# Refining a minibinder against a Roseomonas phasin domain

The target is a phasin domain-containing protein from Roseomonas.

Target sequence: MSSSSFTDTLPTPGMFHELLTPGCKVMLQAAQEGNRAIHDAIRCEMRIAMDAQQQVGTALQKLHTSPEAGQLPQIQSNITLAILHSLELRARNMLDLAERLQNTGIRMLTMTTAGASVQPTEQ

Starting binder: MSSESIRRLRSLLERAESSSFEDSQSIFREAFDIVDSDDDDGFESNVAKAIFKEFYDRIFLAKVARILRRAR

Predicted starting complex, target first:
């Protein structure tokens, strides 16, 4: 069984590194942009969830102070509206995420295409 | 974000599922503080944030539905 030469190998050859560096940078940038977009979307989801929970909690305080049947339709309506609003915000957030990922993909394709026809200048 | 933090987050969310809505509010806040305190967008941080999102989609909405049914 031959041992892997990559485990104890000195630094990669410069020629190999130079051939892969521009493509690696484009892929890394796209991955970082996509990951950041996902991170931002999830954080936005977290804030939407916290806001909805607080709104529902507020509506339930009215039930605690006035348990009579006359208040039930209003409380149900307020809770329903809070949930519908949170769903609307989530849908908007998902569309924003999709747009950001699409823009990242388009930019990656544009940079790859430009690299195929014109060599990028690196400092 | 550590594996211990993710394990604690799962424990908090399981506890929130069995708790009243009022008790779950403080648990949800604690889970939010764990997840939001790490501005790292690494894999483990994104997994933790996805676990928090699952709380909203399953646990929070289930509790709201139960409360609305009881109030009828």
């Amino acid at each position: 069984m031959s041992s892997s030469s990559f485990t104890d190998t000195l630094p990669t050859p410069g020629m190999f590194h130079e051939l892969l560096t521009p493509g690696c940078k484009v892929m890394l940038q796209a991955a970082q942009e996509g990951n950041r977009a996902i991170h931002d979307a999830i954080r936005c989801e977290m804030r939407i969830a916290m806001d909805a929970q607080q709104q529902v909690g507020t509506a339930l305080q009215k039930l605690h102070t006035s348990p009579e049947a006359g208040q039930l339709p209003q409380i149900q309506s307020n809770i329903t509206l809070a949930i519908l609003h949170s769903l609307e915000l989530r849908a908007r957030n998902m569309l924003d995420l999709a747009e950001r990922l699409q823009n990242t993909g388009i930019r990656m394709l544009t940079m790859t295409t430009a690299g195929a026809s014109v060599q990028p200048t690196e400092q | 974000m550590s594996s211990e933090s993710i394990r604690r987050l799962r424990s908090l969310l399981e506890r929130a599922e069995s708790s009243s809505f009022e008790d779950s509010q403080s648990i949800f806040r604690e889970a939010f503080d764990i997840v939001d305190s790490d501005d790292d967008d690494g894999f483990e941080s994104n997994v933790a944030k996805a676990i928090f999102k699952e709380f909203y989609d399953r646990i929070f909405l289930a509790k709201v539905a139960r409360i609305l049914r009881r109030a009828r």

All structures and effects described here come from prediction, not measurement, and real binding may differ.

## Helix 2, helix 3 and the middle of the interface

Step 1 is V35R/N46H. The binder's Val35, on helix 2, rests against target Met46, and its Asn46, on helix 3, hydrogen-bonds to target Asn35. Computed binding drops sharply, so the starting design remains the current lead. The variant cannot be placed reliably on the target. A charged arginine would plausibly sit badly against methionine, but either mutation could be responsible.

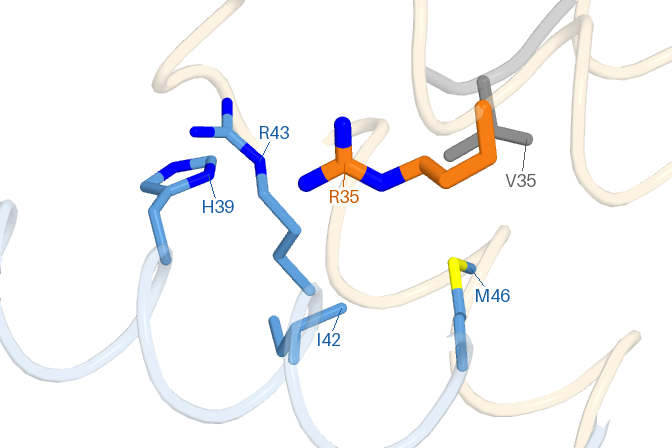
V35R, with the old side chain in gray, the new one in orange, and target His39, Ile42, Arg43 and Met46 in blue. The close-ups each come from a single predicted structure, whose polar contacts are dashed; the text goes by what most predictions agree on, which may be fewer bonds.

Step 2, K49H/F52M, changes two helix 3 residues: Lys49 lies across target His39, Ile42 and Met46, and Phe52 meets target Met46 and Met50. The pair comes out behind in the prediction. There is no dependable model of the new contacts, though histidine lacks lysine's reach and methionine lacks the broad, rigid face of a ring.

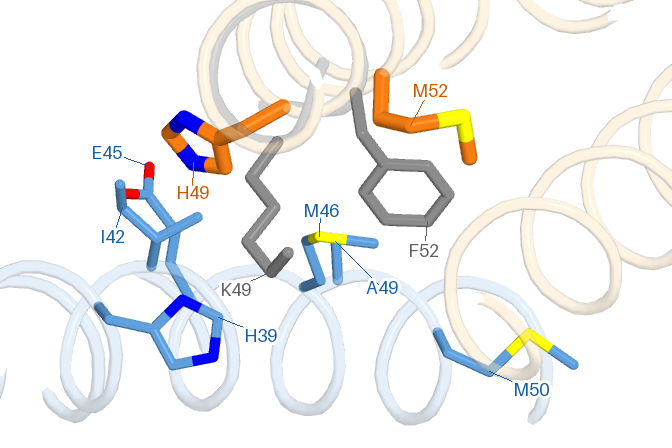
K49H/F52M beside target His39, Ile42, Met46 and Met50.

Step 3 is F21D/K53G/Y56V. The binder's Phe21 covers target Gln53, Val56 and Leu60, its Lys53 lies against target Glu45 near the like-charged Arg90, and its Tyr56 sits on target Ala49. Predicted binding is about level, and the mutations are not kept. Asp21 and Val56 only graze the target and Gly53 has no lasting contact, but the binder gains hydrogen bonds to target Asn35 and His39 and packing on target Ile38. Those gains may offset the losses.

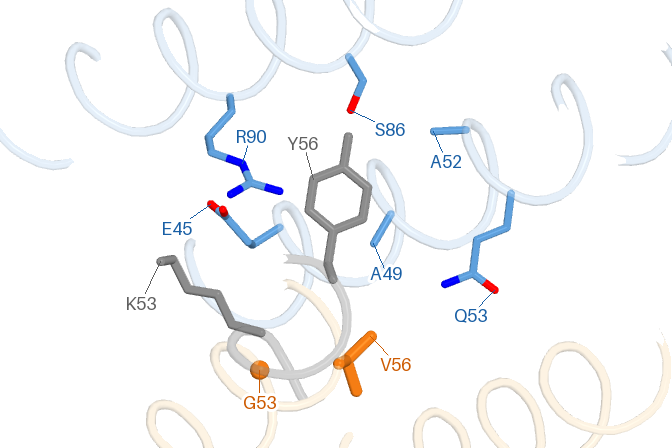
Y56V and K53G with target Glu45, Ala49, Gln53 and Arg90.

In step 4, F28Y/I67V adds a hydroxyl to the ring that meets target Gln53 and shortens the side chain that meets target Leu60. This is expected to reduce affinity. The binding arrangement becomes uncertain, so contacts cannot tell us which of these modest changes matters.

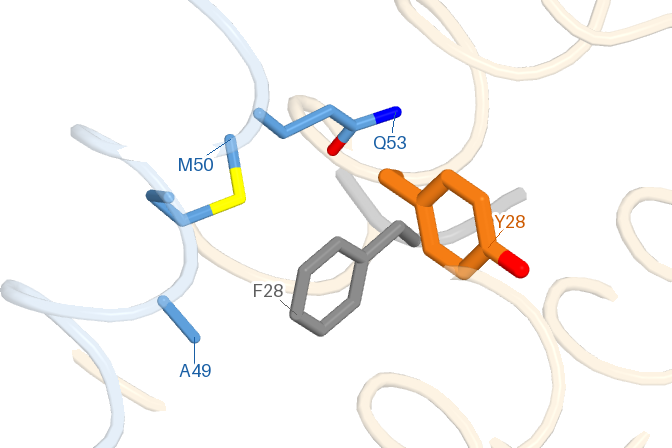
F28Y near target Ala49, Met50 and Gln53.

## The acidic loop and the length of helix 3

Step 5 is R29E/D41Q/F52L. The binder's Arg29 leans on target Met50, and its Phe52 on target Met46 and Met50; Asp41, in the loop, hydrogen-bonds to target Asn35 and touches target His39. The variant falls far behind in the prediction, with no settled position on the target. Reduced cover of the methionines and a disturbed loop are both possible causes.

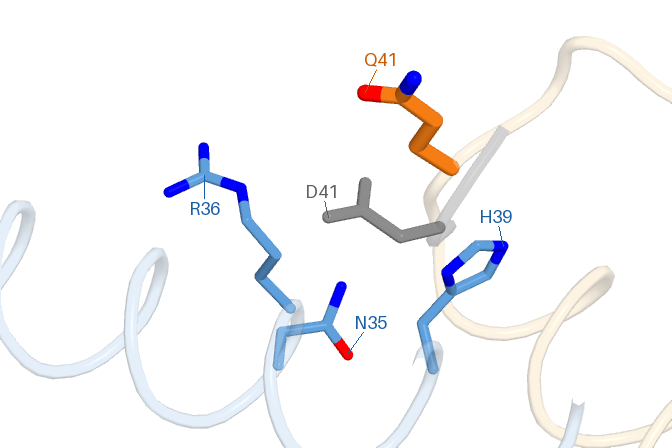
D41Q, with the variant superimposed on the earlier design's pose, beside target Asn35, Arg36 and His39.

Step 6 combines D39N/V64D/A71V. The binder's Asp39 forms a salt bridge with target Arg43, its Val64 contacts target Val56, and its Ala71 just brushes target Leu72. Computed binding goes down steeply. No trustworthy complex emerges. Burying an aspartate in a hydrophobic contact is a likely cost, although its effect cannot be separated from the other two changes.

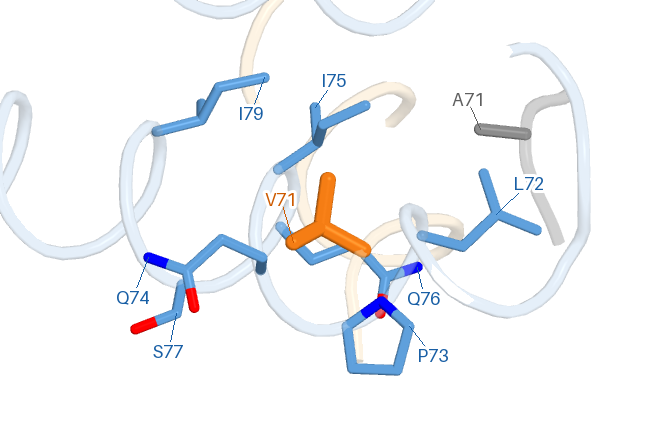
A71V, overlaid on the earlier design's pose, near target Leu72, Ile75, Gln76 and Ile79.

Step 7 is R72K alone, at the binder's C-terminus, where the arginine skims target Gln76. The prediction hardly moves, and Arg72 stays. Lysine makes only glancing contact with target Leu72 and Gln76, as one might expect for a peripheral residue that keeps its charge.

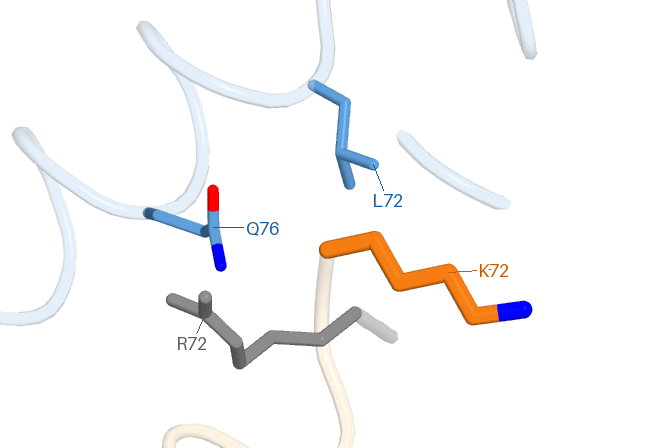
R72K with target Leu72 and Gln76.

Step 8, F52M/Y56R/F60Y, alters a row of aromatics on helix 3. Phe52 touches target Met46 and Met50, Tyr56 touches target Ala49, and Phe60 spans target Ala52, Gln53 and Ile83. The result is expected to be a much weaker binder. Its placement is unresolved; adding charge and a hydroxyl to this largely nonpolar face may spoil the packing.

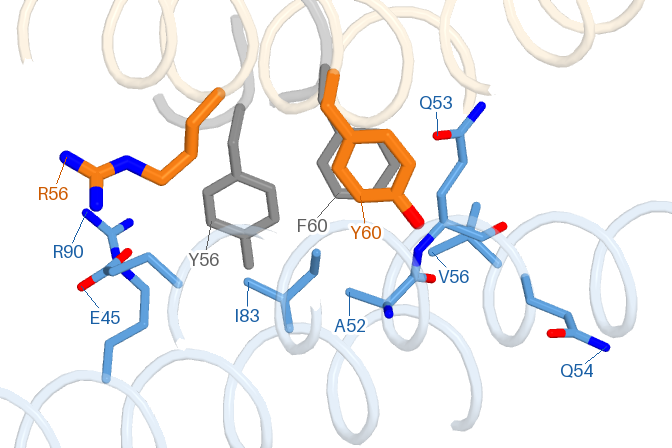
F60Y and Y56R, superimposed on the earlier design's pose, with target Glu45, Ala52, Gln53, Ile83 and Arg90.

Step 9 is R29W/D36N/Y56P. The binder's Arg29 contacts target Met50, its Asp36 lightly touches target Arg43 and Met46, and its Tyr56 covers target Ala49. Predicted affinity falls a long way, and there is no reliable complex to inspect. Proline is a natural suspect, since it interrupts backbone hydrogen bonding within a helix, but it is not tested alone.

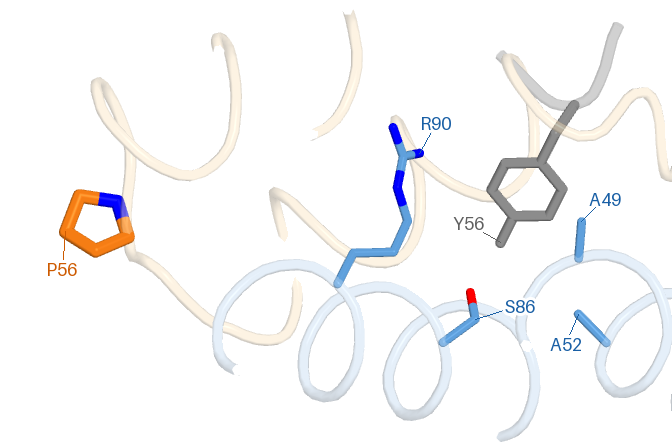
Y56P, overlaid on the earlier design's pose, near target Ala49, Ala52, Ser86 and Arg90.

In step 10, D36Q/D39N neutralizes two binder acids: Asp36, at the fringe of target Arg43 and Met46, and Asp39, salt-bridged to that arginine. The variant comes out behind the current lead, still the starting design, in the prediction. Its docking is uncertain, so lost attraction to target Arg43 is only a plausible explanation.

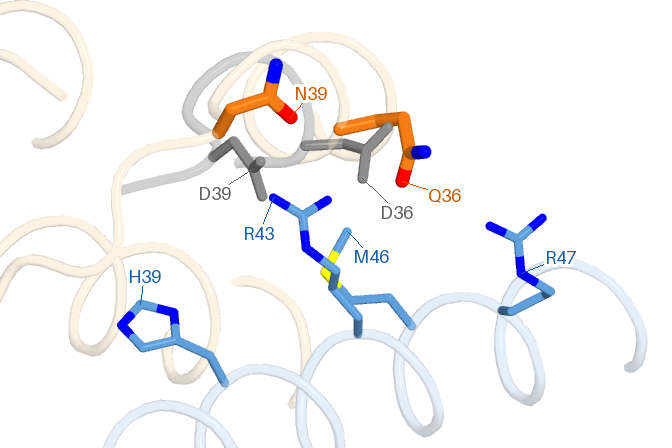
D36Q/D39N beside target His39, Arg43, Met46 and Arg47.

## Around target Ile42 and Met46, and the binder's tail

Step 11 is N46F, replacing the binder asparagine that hydrogen-bonds to target Asn35. Computed binding goes up, and this becomes the current lead. Phe46 settles against target Ile42. Nearby, binder Asp41 gains a backbone hydrogen bond to target His39 and a salt bridge to target Arg43, while binder Lys49 trades its packing on that histidine for a hydrogen bond. The single mutation earns the credit, probably because covering a hydrophobic side chain is worth more here than a polar contact for which water competes.

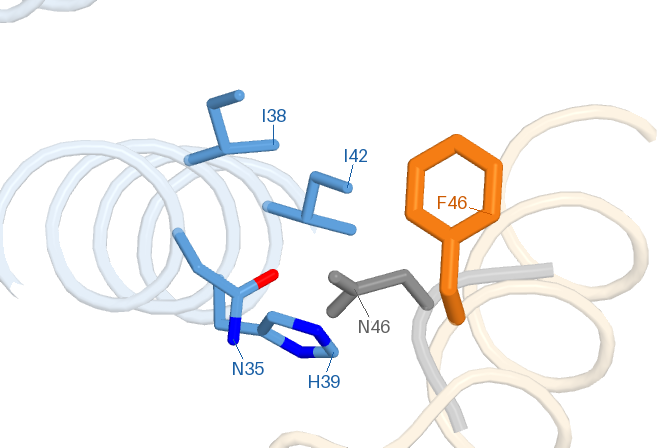
N46F with target Asn35, Ile38, His39 and Ile42.

Step 12 adds F32Y/Y56L. The binder's Phe32 lies on target Met46 and Met50, and its Tyr56 covers target Ala49 while hydrogen-bonding to target Ser86. The mutations are expected to lower affinity and are dropped. Tyr32 keeps both methionines and reaches target Arg47, but Leu56 moves to target Met46. Binder Phe60 also leaves target Ile83, and binder Asp41 loses its bridge to target Arg43. This suggests a shift in fit that new contacts elsewhere do not repay.

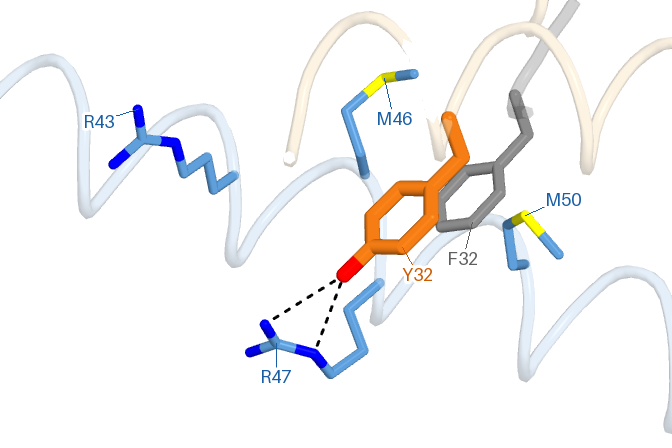
F32Y among target Arg43, Met46, Arg47 and Met50.

Step 13 repeats R72K, now with Phe46 in place; the binder's arginine still only skims target Gln76. Computed binding is essentially unchanged, and the current lead stands. The lysine brushes target Leu72 and Gln76, and a salt bridge appears between binder Lys53 and target Glu45, with no evident net benefit.

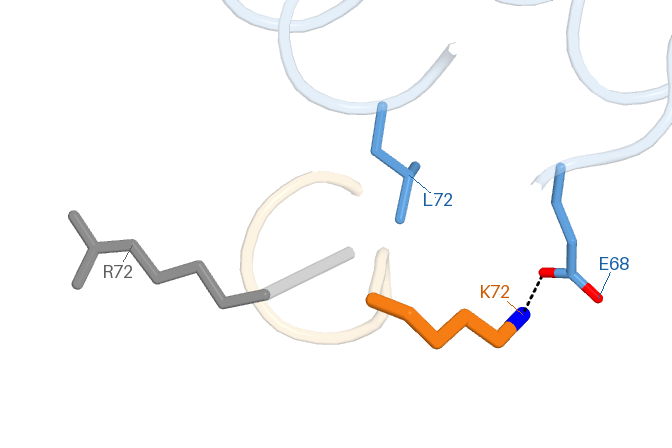
R72K, with the old binder superimposed on the new pose, near target Glu68 and Leu72.

Step 14 is K49V. The binder's Lys49 hydrogen-bonds to target His39 and runs along target Ile42, Arg43 and Met46, close to the arginine's like charge. The variant is expected to be a far weaker binder. Valine retains only target Ile42, and the salt bridge from binder Asp41 to target Arg43 disappears. Lysine's long chain and polar tip apparently contribute more than the nearby repulsion costs.

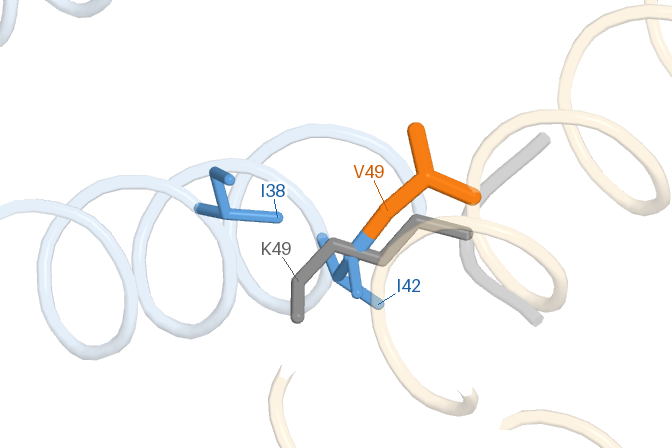
K49V, with the old binder overlaid on the new pose, beside target Ile38 and Ile42.

## The end of helix 2, the loop and the face of helix 3

Step 15 is V35L/D41M. The binder's Val35 contacts target Met46. Its Asp41 now makes salt bridges to target Arg36 and Arg43, forms backbone hydrogen bonds to target Asn35 and His39, and rests on that histidine. The pair comes out ahead in the prediction and joins N46F in the current lead.

Leu35 stays on target Met46. Met41 preserves the backbone bonds and lies along target Arg36 and His39. Target Arg43 finds other partners, with backbone hydrogen bonds from binder Asp36 and Asp38 and a salt bridge to the former. The design seems to gain nonpolar packing while keeping that arginine satisfied, although neither mutation can be credited separately.

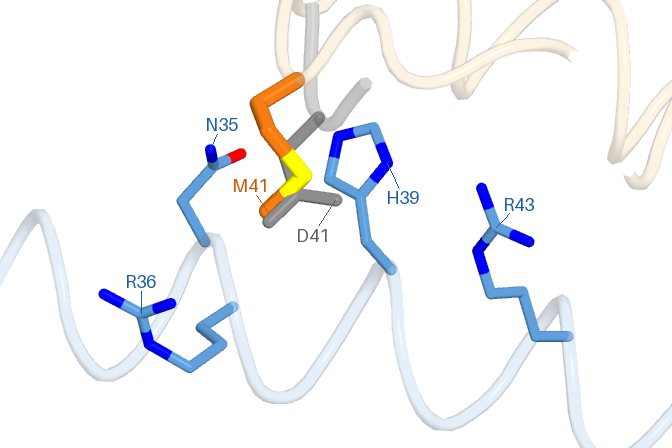
D41M with target Asn35, Arg36, His39 and Arg43.

Step 16 is R29H/F60L/A71M. At this point binder Arg29 has no persistent contact, Phe60 sits on target Ala52, Gln53 and Ile83, and binder Ala71 meets target Gln76. Computed binding goes down. His29 grazes target Met50 and Met71 adds target Ile75, but Leu60 holds only target Gln53. Binder Phe28 also loses that glutamine, and binder Asp36 loses its backbone bond to target Arg43. Extra contact at the edge probably cannot replace the lost central packing.

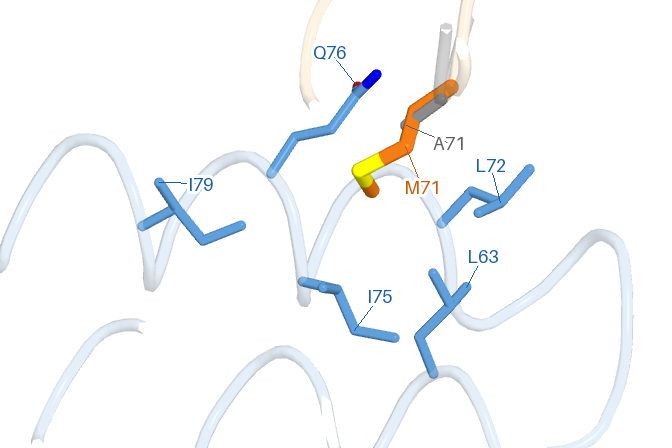
A71M near target Leu63, Leu72, Ile75, Gln76 and Ile79.

Step 17, K49R, keeps the charge of the binder lysine that lies over target Ile42 and Met46, next to target Arg43. It is expected to reduce affinity greatly. Arg49 still touches target Ile42 and remains near the like charge, but loses target Met46, which binder Lys53 picks up; binder Phe60 also slips off target Ala52. Positive charge alone is evidently insufficient, and lysine's slender, flexible shape may be what fits.

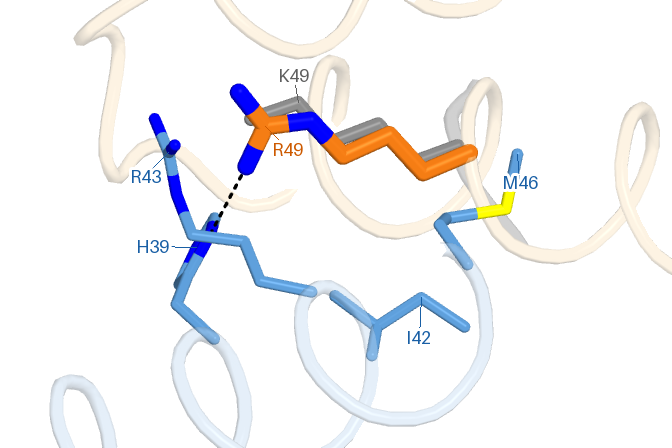
K49R beside target His39, Ile42, Arg43 and Met46.

Step 18 is S5D/D36L/F55R. The binder's Ser5 and Phe55 make no consistent contact with the target, whereas its Asp36 holds target Arg43 by a salt bridge and a backbone hydrogen bond. The combination is expected to enhance affinity, and all three mutations enter the current lead. Leu36 keeps the backbone bond and nestles against target Arg43, Met46 and Arg47. Arginine has a hydrocarbon stem beneath its charge, so leucine can reasonably pack there. That is the most visible explanation, but Asp5 and Arg55, which do not engage the target steadily, could contribute indirectly.

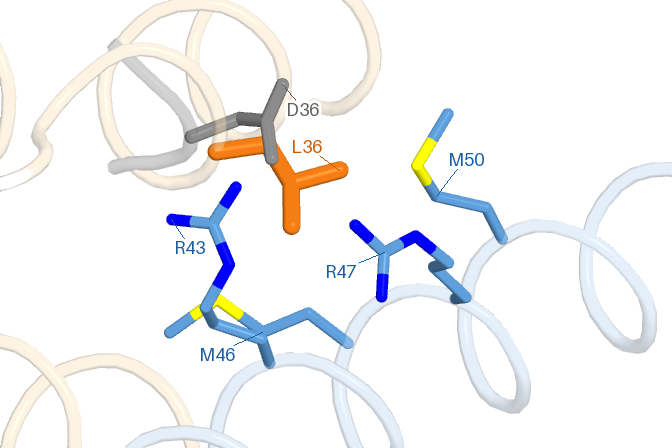
D36L with target Arg43, Met46, Arg47 and Met50.

Step 19 is L36F/D40N/V64A. The binder's Leu36 occupies the patch just described, its Asp40 lightly touches target His39, and its Val64 now rests on target Ile83. This variant finishes far behind in the prediction. Phe36 reaches target Ile42 but gives up target Arg47 and the backbone bond to target Arg43. Asn40 remains marginal, and Ala64 scarcely reaches target Ile83. Backbone bonds also vanish from binder Asp38 to target Arg43 and from binder Met41 and Gly42 to target His39. The larger ring may displace the loop, with thinner packing at position 64 adding to the cost.

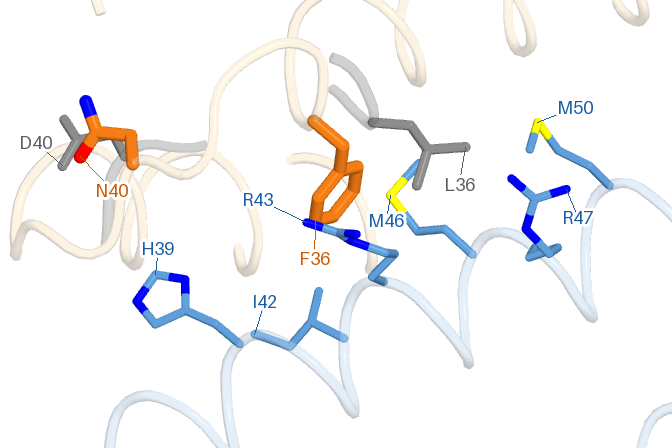
L36F and D40N near target His39, Ile42, Arg43, Met46 and Arg47.

## The whole interface

The best design comes from step 18. It carries S5D/V35L/D36L/D41M/N46F/F55R, has a confidently modelled interface, and is expected to be a much stronger binder than the starting design.

Final binder: MSSEDIRRLRSLLERAESSSFEDSQSIFREAFDILLSDDDMGFESFVAKAIFKERYDRIFLAKVARILRRAR

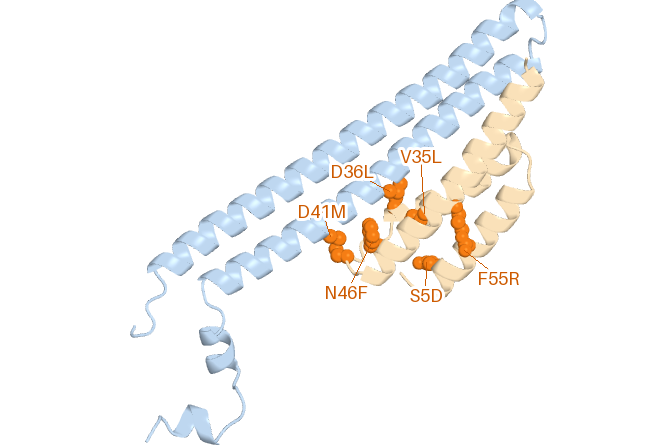
The final complex, with the target in pale blue, the binder in pale orange, and side chains that differ from the start as orange spheres.

The predictions favor hydrophobic cover along target Ile38, Ile42, Met46 and Met50. The clearest gain is phenylalanine at binder position 46, over the two isoleucines. Binder Phe32, Leu35 and Leu36 gather around target Met46, although both leucines arrive with other mutations. At binder position 49 the preference is for lysine: valine and arginine each sharply lower computed binding on their own.

In the binder's loop region, the favored arrangement has backbone hydrogen bonds from positions 36 and 38 to target Arg43, from 41 to target Asn35 and His39, and from 42 to target His39. Nonpolar side chains at 36 and 41 can replace salt-bridging aspartates in designs that preserve these bonds. Farther along, the best model keeps binder Phe60 on target Ala52, Gln53 and Ile83, with aliphatic support from binder Val64, Ile67 and Leu68. Salt bridges link binder Lys53 to target Glu45 and binder Asp57 to target Arg90.

On the less certain evidence of combined mutations, the predictions disfavor arginine at binder position 35, phenylalanine at 36, proline at 56, replacing Phe52 or Phe60, and a charged or smaller residue at 64. Arginine and lysine serve about equally at the binder's C-terminus. Overall, they favor nonpolar side chains sized to fit the target's helical surface while leaving the loop's backbone hydrogen bonds intact.